Designing an antibody Fv against a DUF4332 domain-containing protein

The target is a DUF4332 domain-containing protein from Actinomycetota: MPSIEAIEDIGSRHQARLKAADLGSCQNLLTAGATRRGRRVISETVGVAESRVLEWVNKADLMRIRGVSTQYSALLEAVGVDSIRKLRRSRLAQLHQALLDANDSRRNPLVQRLPSHGQIKGWIGQAKRLPQLVK

The starting Fv is: VH: QVQLVESGGGVVQPGRSLRLSCAASGFTFSDYVMHWVRQAPGKGLEWVAVIDPDSELKYSVDSVKGRFTISRDNSKNTLFLQMNSLRAEDTAVYYCAKLAGDDDGPYGLDVWGQGTTVTVSS VL: QSVLTQPPSVSAAPGQKVTISCSGSSSKLGLLLVSWYQQLPGTAPKLLIYDANKRASGIPDRFSGSKSGTSTTLGITGLQTGDEADYYCGTLKLSTLRYVFGGGTKLTVL

Co-folded model of the target and the binder:
């Protein structure tokens, strides 16, 4: 749904190349990169490693979760929750505490407003209900 | 072996409906992106519609948008095309086709059915 | 959507070689994903070439594919009368999984 600009790790040069290939939305990037074969084609087209493409695709996949903004996605990544698969396996209390600790340990917090227990519970619930797209 | 078999074609009047079926066997149908492709008499191939394994992504060619609906039943290994408000220009042989989908394999339509004929005339 | 342009017909004698061009949008993704199909009279299409230059299983090596810039080419050497068919290029738009075919090329073996 959102533009790939919501994925902070994609530099402007790479954004331009993705947009030229009709991959300027998170939906299109997720569709193209859901399989390893698709990620290999993207890697060759954009000129980055396949592992880097997978990171971008997993972030696009997380955008399927309602309420996960760019800031919250960055916070989840900081605690190692960088895919739908990892989010669905997360335990609520442990994830909530890890997000608090990660944000509080920084000189410049990743988010101004920490997510509530209810928001995180909702994210985990959505992750469990969504089909597994990234292979 | 790997096989796709279309059915449900026939002769119908304009404005009527038909439902095409495509029965799959010899592969794990639920893993693959599926397409419908048609060919009018004496004409070339025209892509009609696509559906992904989980039915999360469906697209169709603009000329049939709003009239045709692609669907699948993975428990029955069957692909469908619901064709409403049929027009004379929809007259064609309709093929179902499988997109090859292994991690290292092709992005080509590697398995086709024999086709089923739809004729729209008064 | 994207348009793939093929010559409407080509012809050559048995034993000769022929090439069929396919040109369209300049997207690198589209060119990497070009396939070629053979349709013998009265039959369903059959995949010959995928990823622009890779032969499908069971396809003899006298069929080949190549790519250059904004176009791809199907090559057929050692032409046989049984090669008389319609040939289509097609490409997958990876962003949406939509597909598009060229207009087809009728090969006549004289």
């Amino acid at each position: 749904m959102p533009s790939i600009e919501a994925i902070e790790d994609i530099g402007s040069r790479h954004q331009a190349r993705l947009k030229a290939a009709d991959l300027g939305s998170c939906q299109n990037l997720l569709t193209a990169g859901a399989t390893r074969r698709g990620r290999r084609v993207i890697s060759e087209t954009v000129g980055v490693a396949e592992s880097r493409v997978l990171e971008w695709v997993n972030k696009a996949d997380l955008m399927r979760i309602r309420g996960v903004s760019t800031q919250y996605s960055a916070l989840l990544e900081a605690v190692g929750v960088d895919s739908i698969r990892k989010l669905r396996r997360s335990r609520l209390a442990q994830l909530h505490q890890a997000l608090l600790d990660a944000n509080d340990s920084r000189r410049n917090p990743l988010v101004q407003r920490l997510p509530s227990h209810g928001q995180i519970k909702g994210w985990i619930g959505q992750a469990k209900r969504l089909p597994q797209l990234v292979k | 072996q790997v096989q796709l078999v279309e059915s449900g074609g026939g002769v119908v009047q304009p404005g009527r409906s038909l439902r095409l079926s495509c029965a799959a066997s010899g592969f794990t149908f639920s893993d693959y992106v599926m397409h419908w492709v048609r060919q009018a008499p004496g004409k070339g191939l025209e892509w009609v519609a696509v559906i992904d394994p989980d039915s999360e992504l469906k697209y169709s060619v603009d000329s049939v948008k709003g009239r045709f609906t692609i669907s699948r039943d993975n428990s029955k290994n069957t692909l469908f095309l619901q064709m409403n408000s049929l027009r004379a220009e929809d007259t064609a042989v309709y093929y179902c086709a499988k997109l090859a989908g292994d991690d290292d394999g092709p992005y080509g339509l590697d398995v086709w059915g024999q086709g089923t004929t739809v004729t729209v005339s008064s | 959507q994207s348009v793939l342009t093929q010559p409407p017909s080509v012809s050559a004698a048995p034993g000769q070689k022929v090439t069929i061009s396919c040109s369209g949008s300049s997207s690198k993704l589209g060119l990497l994903l070009v396939s070629w199909y053979q349709q013998l009279p009265g039959t369903a299409p059959k995949l010959l070439i995928y990823d622009a230059n890779k032969r499908a299983s069971g396809i003899p090596d006298r069929f080949s594919g190549s790519k250059s810039g904004t176009s791809t080419t199907l090559g057929i050497t050692g032409l046989q009368t049984g090669d008389e068919a319609d040939y289509y290029c097609g490409t997958l738009k990876l962003s949406t999984l939509r597909y598009v075919f060229g207009g087809g090329t009728k090969l006549t073996v004289l």

All structures and binding outcomes here are computational predictions, and none has been measured.

The first design puts aspartate in place of H:Pro106 and arginine in place of L:Lys93 (H: and L: mark the heavy and light chains, each numbered sequentially; target residues have no prefix). The proline has no stable contact, and the lysine grazes Asp22. Predicted affinity falls, so the starting Fv remains the current lead. L:Arg93 forms a salt bridge with Asp22 and H:Asp106 brushes Arg37, but H:Asp103 leaves Arg36, which may outweigh those gains.

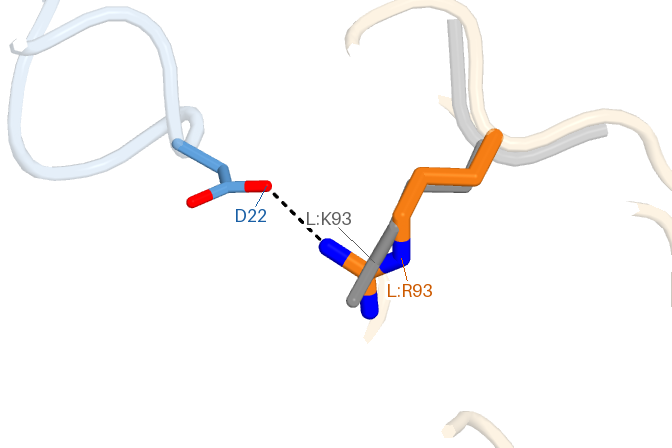
Arginine (orange) in place of L:Lys93 (gray), with the target's Asp22 in blue. Dashes in these pictures mark polar contacts in a single prediction; the discussion ignores those that don't recur across predictions.

Next come asparagines in place of H:Asp52, which has no regular target partner, and H:Gly101, which skims Arg37. This design ranks better and becomes the current lead. Neither asparagine holds the target, but H:Asp102 gains a salt bridge with Arg37 and H:Asp104 with Arg36, while other packing at Pro131, Thr31 and Arg36 lapses. The swaps probably act indirectly, turning the acidic CDR-H3 loop toward the arginines.

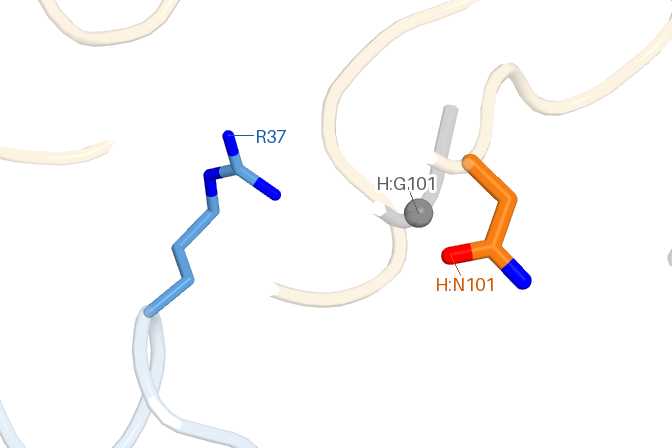
Asparagine in place of H:Gly101, with Arg37.

Alanine then goes in place of H:Asp102, the partner of Arg37, and valine in place of L:Ser26, which lies outside the interface. The result is expected to be a weaker binder. Neither new residue engages the target, and H:Asp104 also loses its bridge to Arg36. Poorer charge pairing is the likely cost.

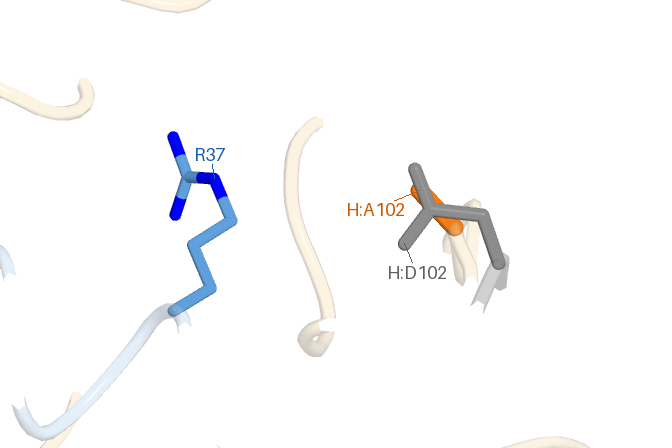
Alanine in place of H:Asp102, with Arg37.

Another design has asparagine in place of H:Asp103, serines in place of H:Asp104 and L:Leu33, and proline in place of L:Ser95. H:Asp103 has no lasting contact, whereas H:Asp104 pairs with Arg36 and Arg40 and makes a backbone hydrogen bond with Arg37. L:Leu33 rests against Arg37 and Val41, and L:Ser95 against Asn28. Predicted affinity falls sharply. No reliable binding pose emerges, so the loss of charge and hydrophobic surface is only a possible cause.

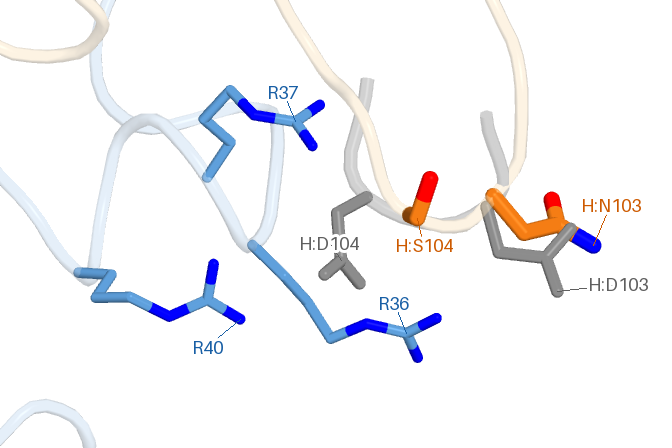
Serine in place of H:Asp104 and asparagine in place of H:Asp103, overlaid on the earlier pose with Arg36, Arg37 and Arg40.

Glycine in place of L:Leu29, which covers Ala21, Val41 and Ile42, comes with swaps at noncontacting positions: aspartate in place of H:Asn52, alanine in place of L:Val34 and asparagine in place of L:Thr96. This ranks far worse. The Fv shifts, L:Gly29 only grazes Val41 and Thr45, and H:Asp102 loses its bridge to Arg37. Uncovering the hydrophobic patch may contribute, although no swap is tested alone.

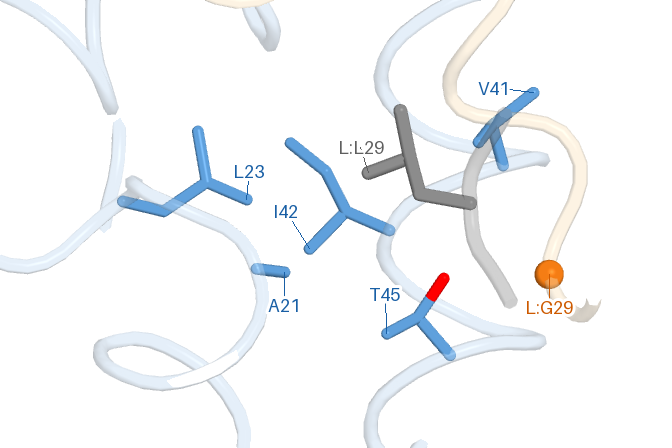
Glycine in place of L:Leu29, with Ala21, Leu23, Val41, Ile42 and Thr45.

The next swaps are glutamate in place of H:Asp104, which bridges Arg36 and Arg40, and tyrosine in place of L:Leu29 on that hydrophobic patch. Predicted affinity is about the same, and the current lead stays. H:Glu104 keeps the backbone bond to Arg37 but neither salt bridge. L:Tyr29 makes no stable contact, while L:Leu31 moves onto Leu23, Val41 and Ile42, perhaps compensating.

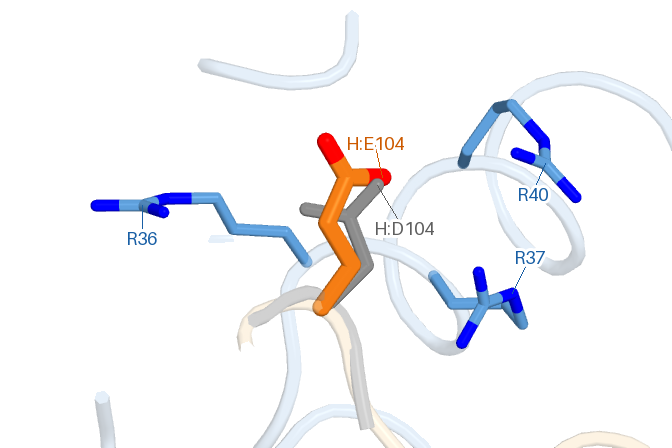
Glutamate in place of H:Asp104, with Arg36, Arg37 and Arg40.

Methionines in place of H:Pro106 and L:Ser27 are combined with tryptophan in place of framework residue L:Tyr50 and histidine in place of L:Leu94. The leucine sits against Ala32. The others make glancing contacts: the proline with Thr35 and Arg37, the serine with Ala21, and the tyrosine with Arg37. The design is predicted to bind much more weakly. It cannot be placed confidently on the target, so crowding by larger side chains is only a guess.

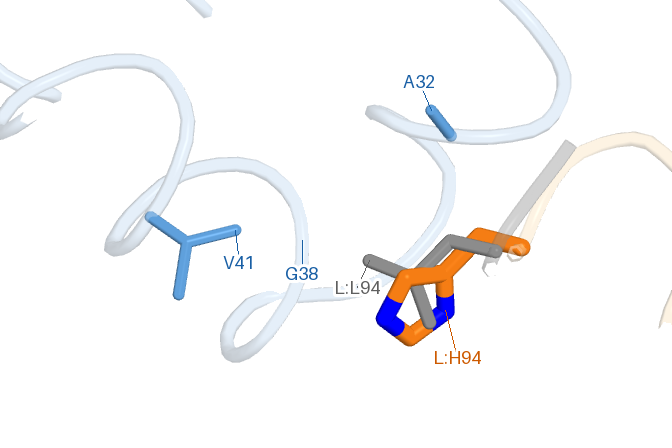
Histidine in place of L:Leu94, overlaid on the earlier pose with Ala32, Gly38 and Val41.

Within CDR-H3, tyrosine goes in place of H:Asp102 and lysine in place of H:Tyr107. Both original residues meet Arg37, through a salt bridge and packing respectively. Together the swaps are expected to reduce affinity. The pose moves, H:Tyr102 merely brushes Thr35 and Lys135, and L:Ser95 gains a hydrogen bond to Asp22, but H:Lys107 finds no partner. Removing an acid and adding a positive charge probably suits this arginine-rich site poorly.

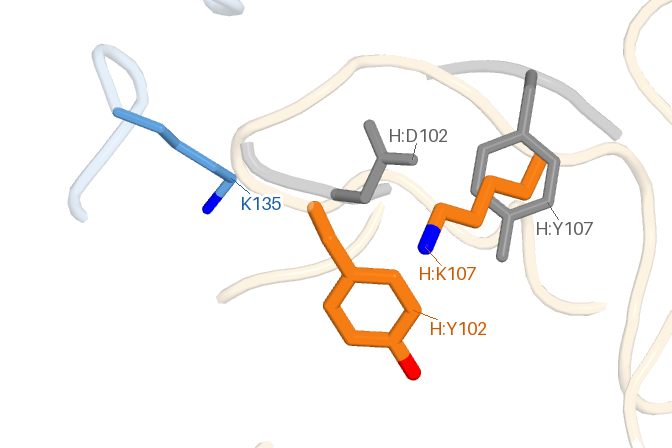
Tyrosine in place of H:Asp102 and lysine in place of H:Tyr107, with Lys135 and the earlier binder overlaid on the new pose.

Threonine in place of L:Ser27 and histidine in place of L:Tyr50 alter light contacts with Ala21 and Arg37, respectively. The ranking hardly changes, and neither swap is kept. L:Thr27, with its extra methyl group, packs against Ala20 and Ala21, while L:His50 has no stable contact. Small gains and losses may cancel.

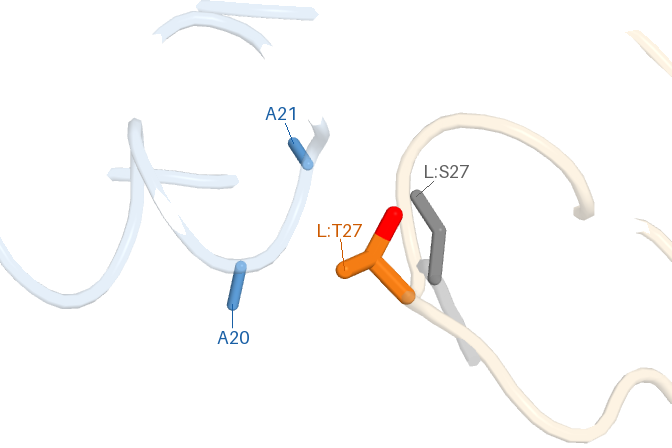
Threonine in place of L:Ser27, with Ala20 and Ala21.

Tryptophan is then tried in place of H:Tyr107, which lies against Arg37, with phenylalanine in place of L:Ser95, which lies against Asn28. This is expected to be a far weaker binder. H:Trp107 still meets Arg37 and L:Phe95 reaches Thr31, but the salt bridges from H:Asp104 to Arg36 and from L:Lys93 to Asp22 disappear. The added bulk may pull those pairs apart.

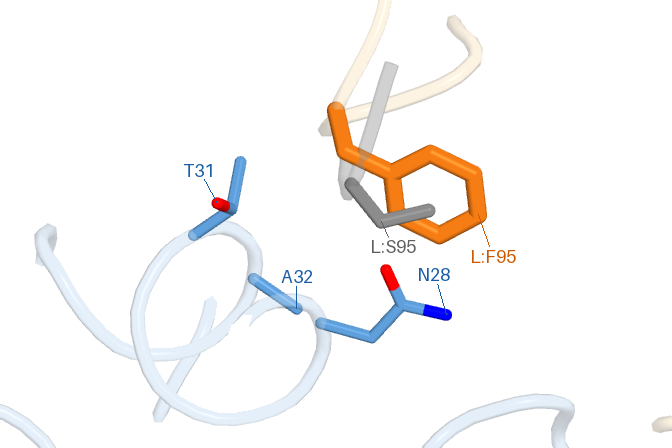
Phenylalanine in place of L:Ser95, with Asn28, Thr31 and Ala32.

Tryptophan in place of H:Tyr107 appears again, now with tyrosine in place of H:Asp104, the acid spanning Arg36 and Arg40. The design ranks worse than the current lead. H:Tyr104 retains packing on Arg36 and the backbone bond to Arg37 but cannot form salt bridges. L:Lys93 again loses Asp22, suggesting that the shared tryptophan disturbs this pair.

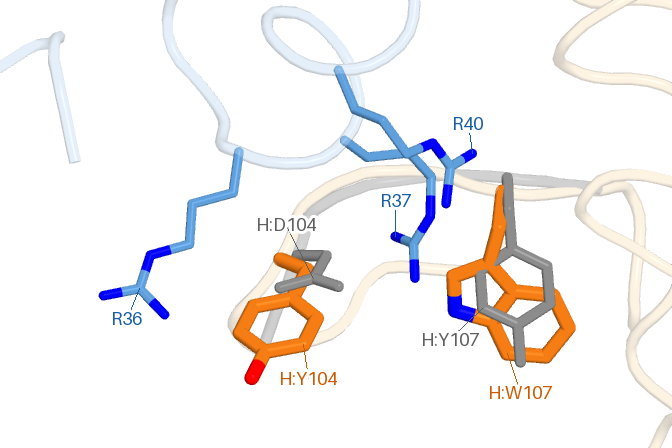
Tyrosine in place of H:Asp104 and tryptophan in place of H:Tyr107, with Arg36, Arg37 and Arg40.

In the light chain, tryptophan goes in place of the noncontacting L:Ser26 and lysine in place of L:Asp51, a CDR-L2 residue salt-bridged to Arg37. Predicted affinity falls steeply. There is no dependable pose to inspect, but reversing the charge beside an arginine plausibly causes repulsion.

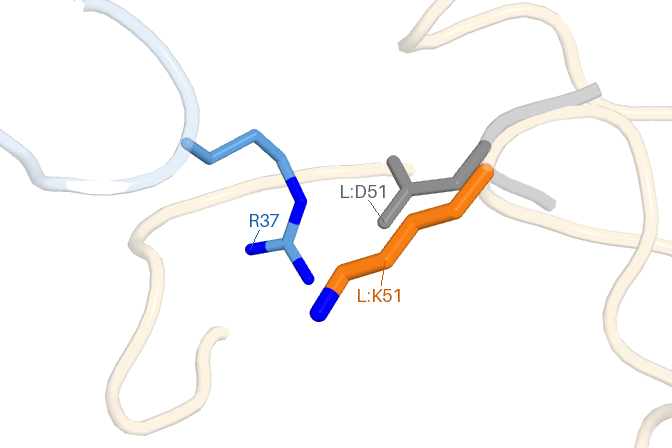
Lysine in place of L:Asp51, overlaid on the earlier pose with Arg37.

The same positions next receive arginine in place of L:Ser26 and threonine in place of the Arg37 partner L:Asp51. This design also ranks far worse. Neither new residue holds the target, the pose shifts, and H:Asp104 loses its Arg36 bridge and its backbone bond to Arg37. Since threonine is neutral, the acid itself seems important, although both designs also change L:Ser26.

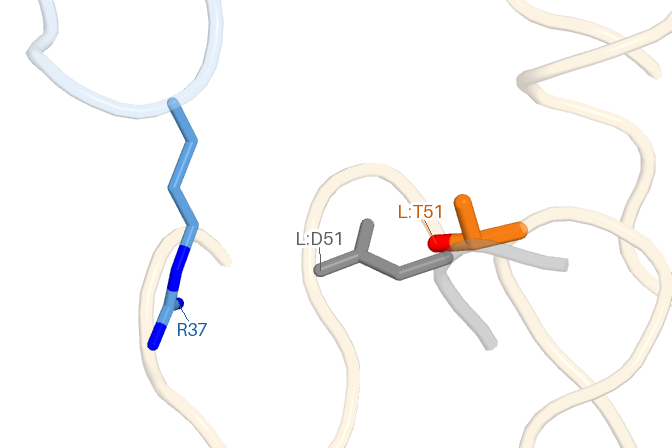
Threonine in place of L:Asp51, with Arg37.

Threonine in place of H:Pro106, which skims Thr35 and Arg37, is paired with glycine in place of L:Lys93, which bridges to Asp22. The swaps are expected to reduce affinity greatly. The pose is too uncertain to assign contacts, but glycine cannot supply that salt bridge and may loosen CDR-L3.

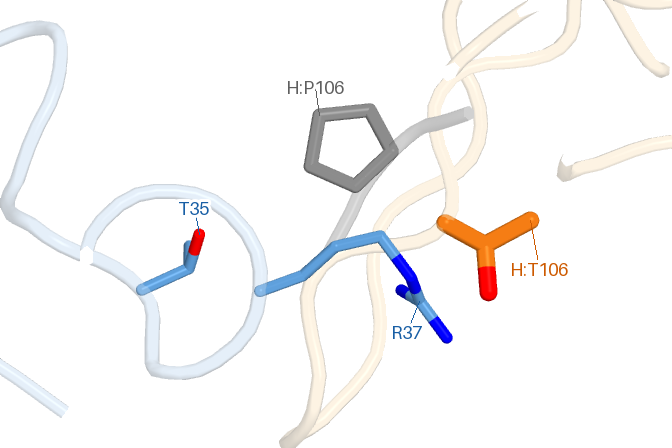
Threonine in place of H:Pro106, overlaid on the earlier pose with Thr35 and Arg37.

Another design puts serine in place of H:Glu56, isoleucine in place of L:Leu29, valine in place of L:Leu31 and glutamate in place of L:Val34. Only L:Leu29 has stable contacts, with Ala21, Val41 and Ile42. The design is predicted to bind more tightly and becomes the current lead. In a shifted pose, L:Val31 covers Leu23, Val41 and Ile42, while L:Ile29 just grazes Ala20. H:Asp104 loses its Arg40 bridge but gains a backbone hydrogen bond with Arg36, and H:Pro106 packs against Thr35 and bonds through its backbone to Arg37. H:Ser56 and L:Glu34 stay off the target. A better fit of CDR-L1 and CDR-H3 may explain the gain, but no single swap can be credited.

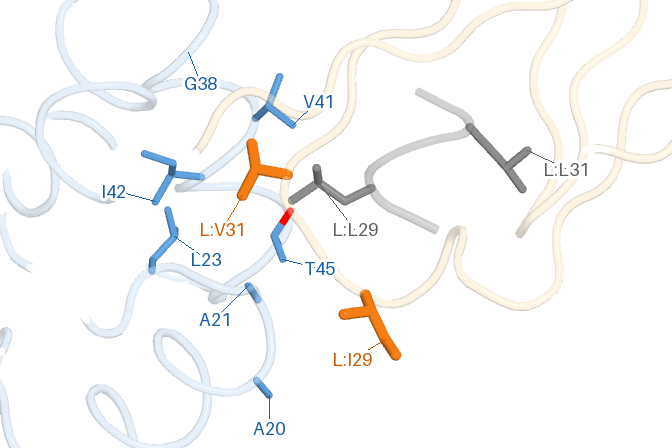
Isoleucine in place of L:Leu29 and valine in place of L:Leu31, with Ala20, Ala21, Leu23, Val41 and Ile42 and the earlier binder overlaid on the new pose.

This design, which also carries H:Asn52 and H:Asn101, is the best overall and ranks far better than the start, with a confidently predicted interface: VH: QVQLVESGGGVVQPGRSLRLSCAASGFTFSDYVMHWVRQAPGKGLEWVAVINPDSSLKYSVDSVKGRFTISRDNSKNTLFLQMNSLRAEDTAVYYCAKLANDDDGPYGLDVWGQGTTVTVSS VL: QSVLTQPPSVSAAPGQKVTISCSGSSSKIGVLLESWYQQLPGTAPKLLIYDANKRASGIPDRFSGSKSGTSTTLGITGLQTGDEADYYCGTLKLSTLRYVFGGGTKLTVL

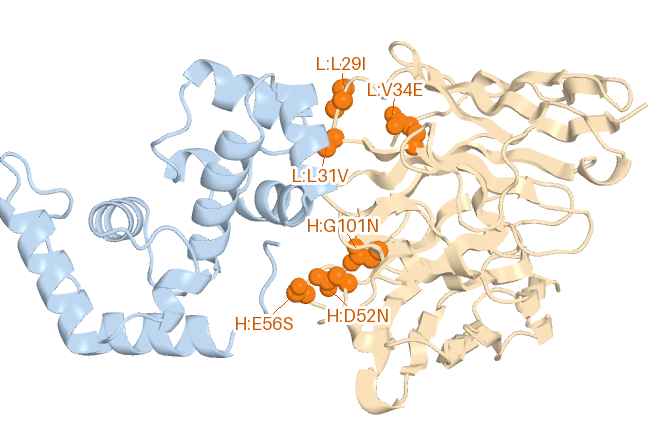
The final complex, with the target pale blue, the binder pale orange and side chains that differ from the start as orange spheres.

The predictions favor acids around Arg36, Arg37 and Arg40, supplied by H:Asp102, H:Asp104 and L:Asp51, supported by CDR-H3 backbone hydrogen bonds and by H:Tyr107 against Arg37. They also favor an aliphatic side chain such as L:Val31 over Leu23, Val41 and Ile42. In CDR-L3, the preferred arrangement has positive L:Lys93 and small, polar L:Ser95 at Asp22, with hydrophobic L:Leu94 and L:Leu97 on Ala32 and Thr31. Because swaps always come in groups, the warnings are inferences: avoid stripping acids or adding positive charge near the arginines, cutting contact residues down to glycine, and enlarging H:Tyr107 or L:Ser95.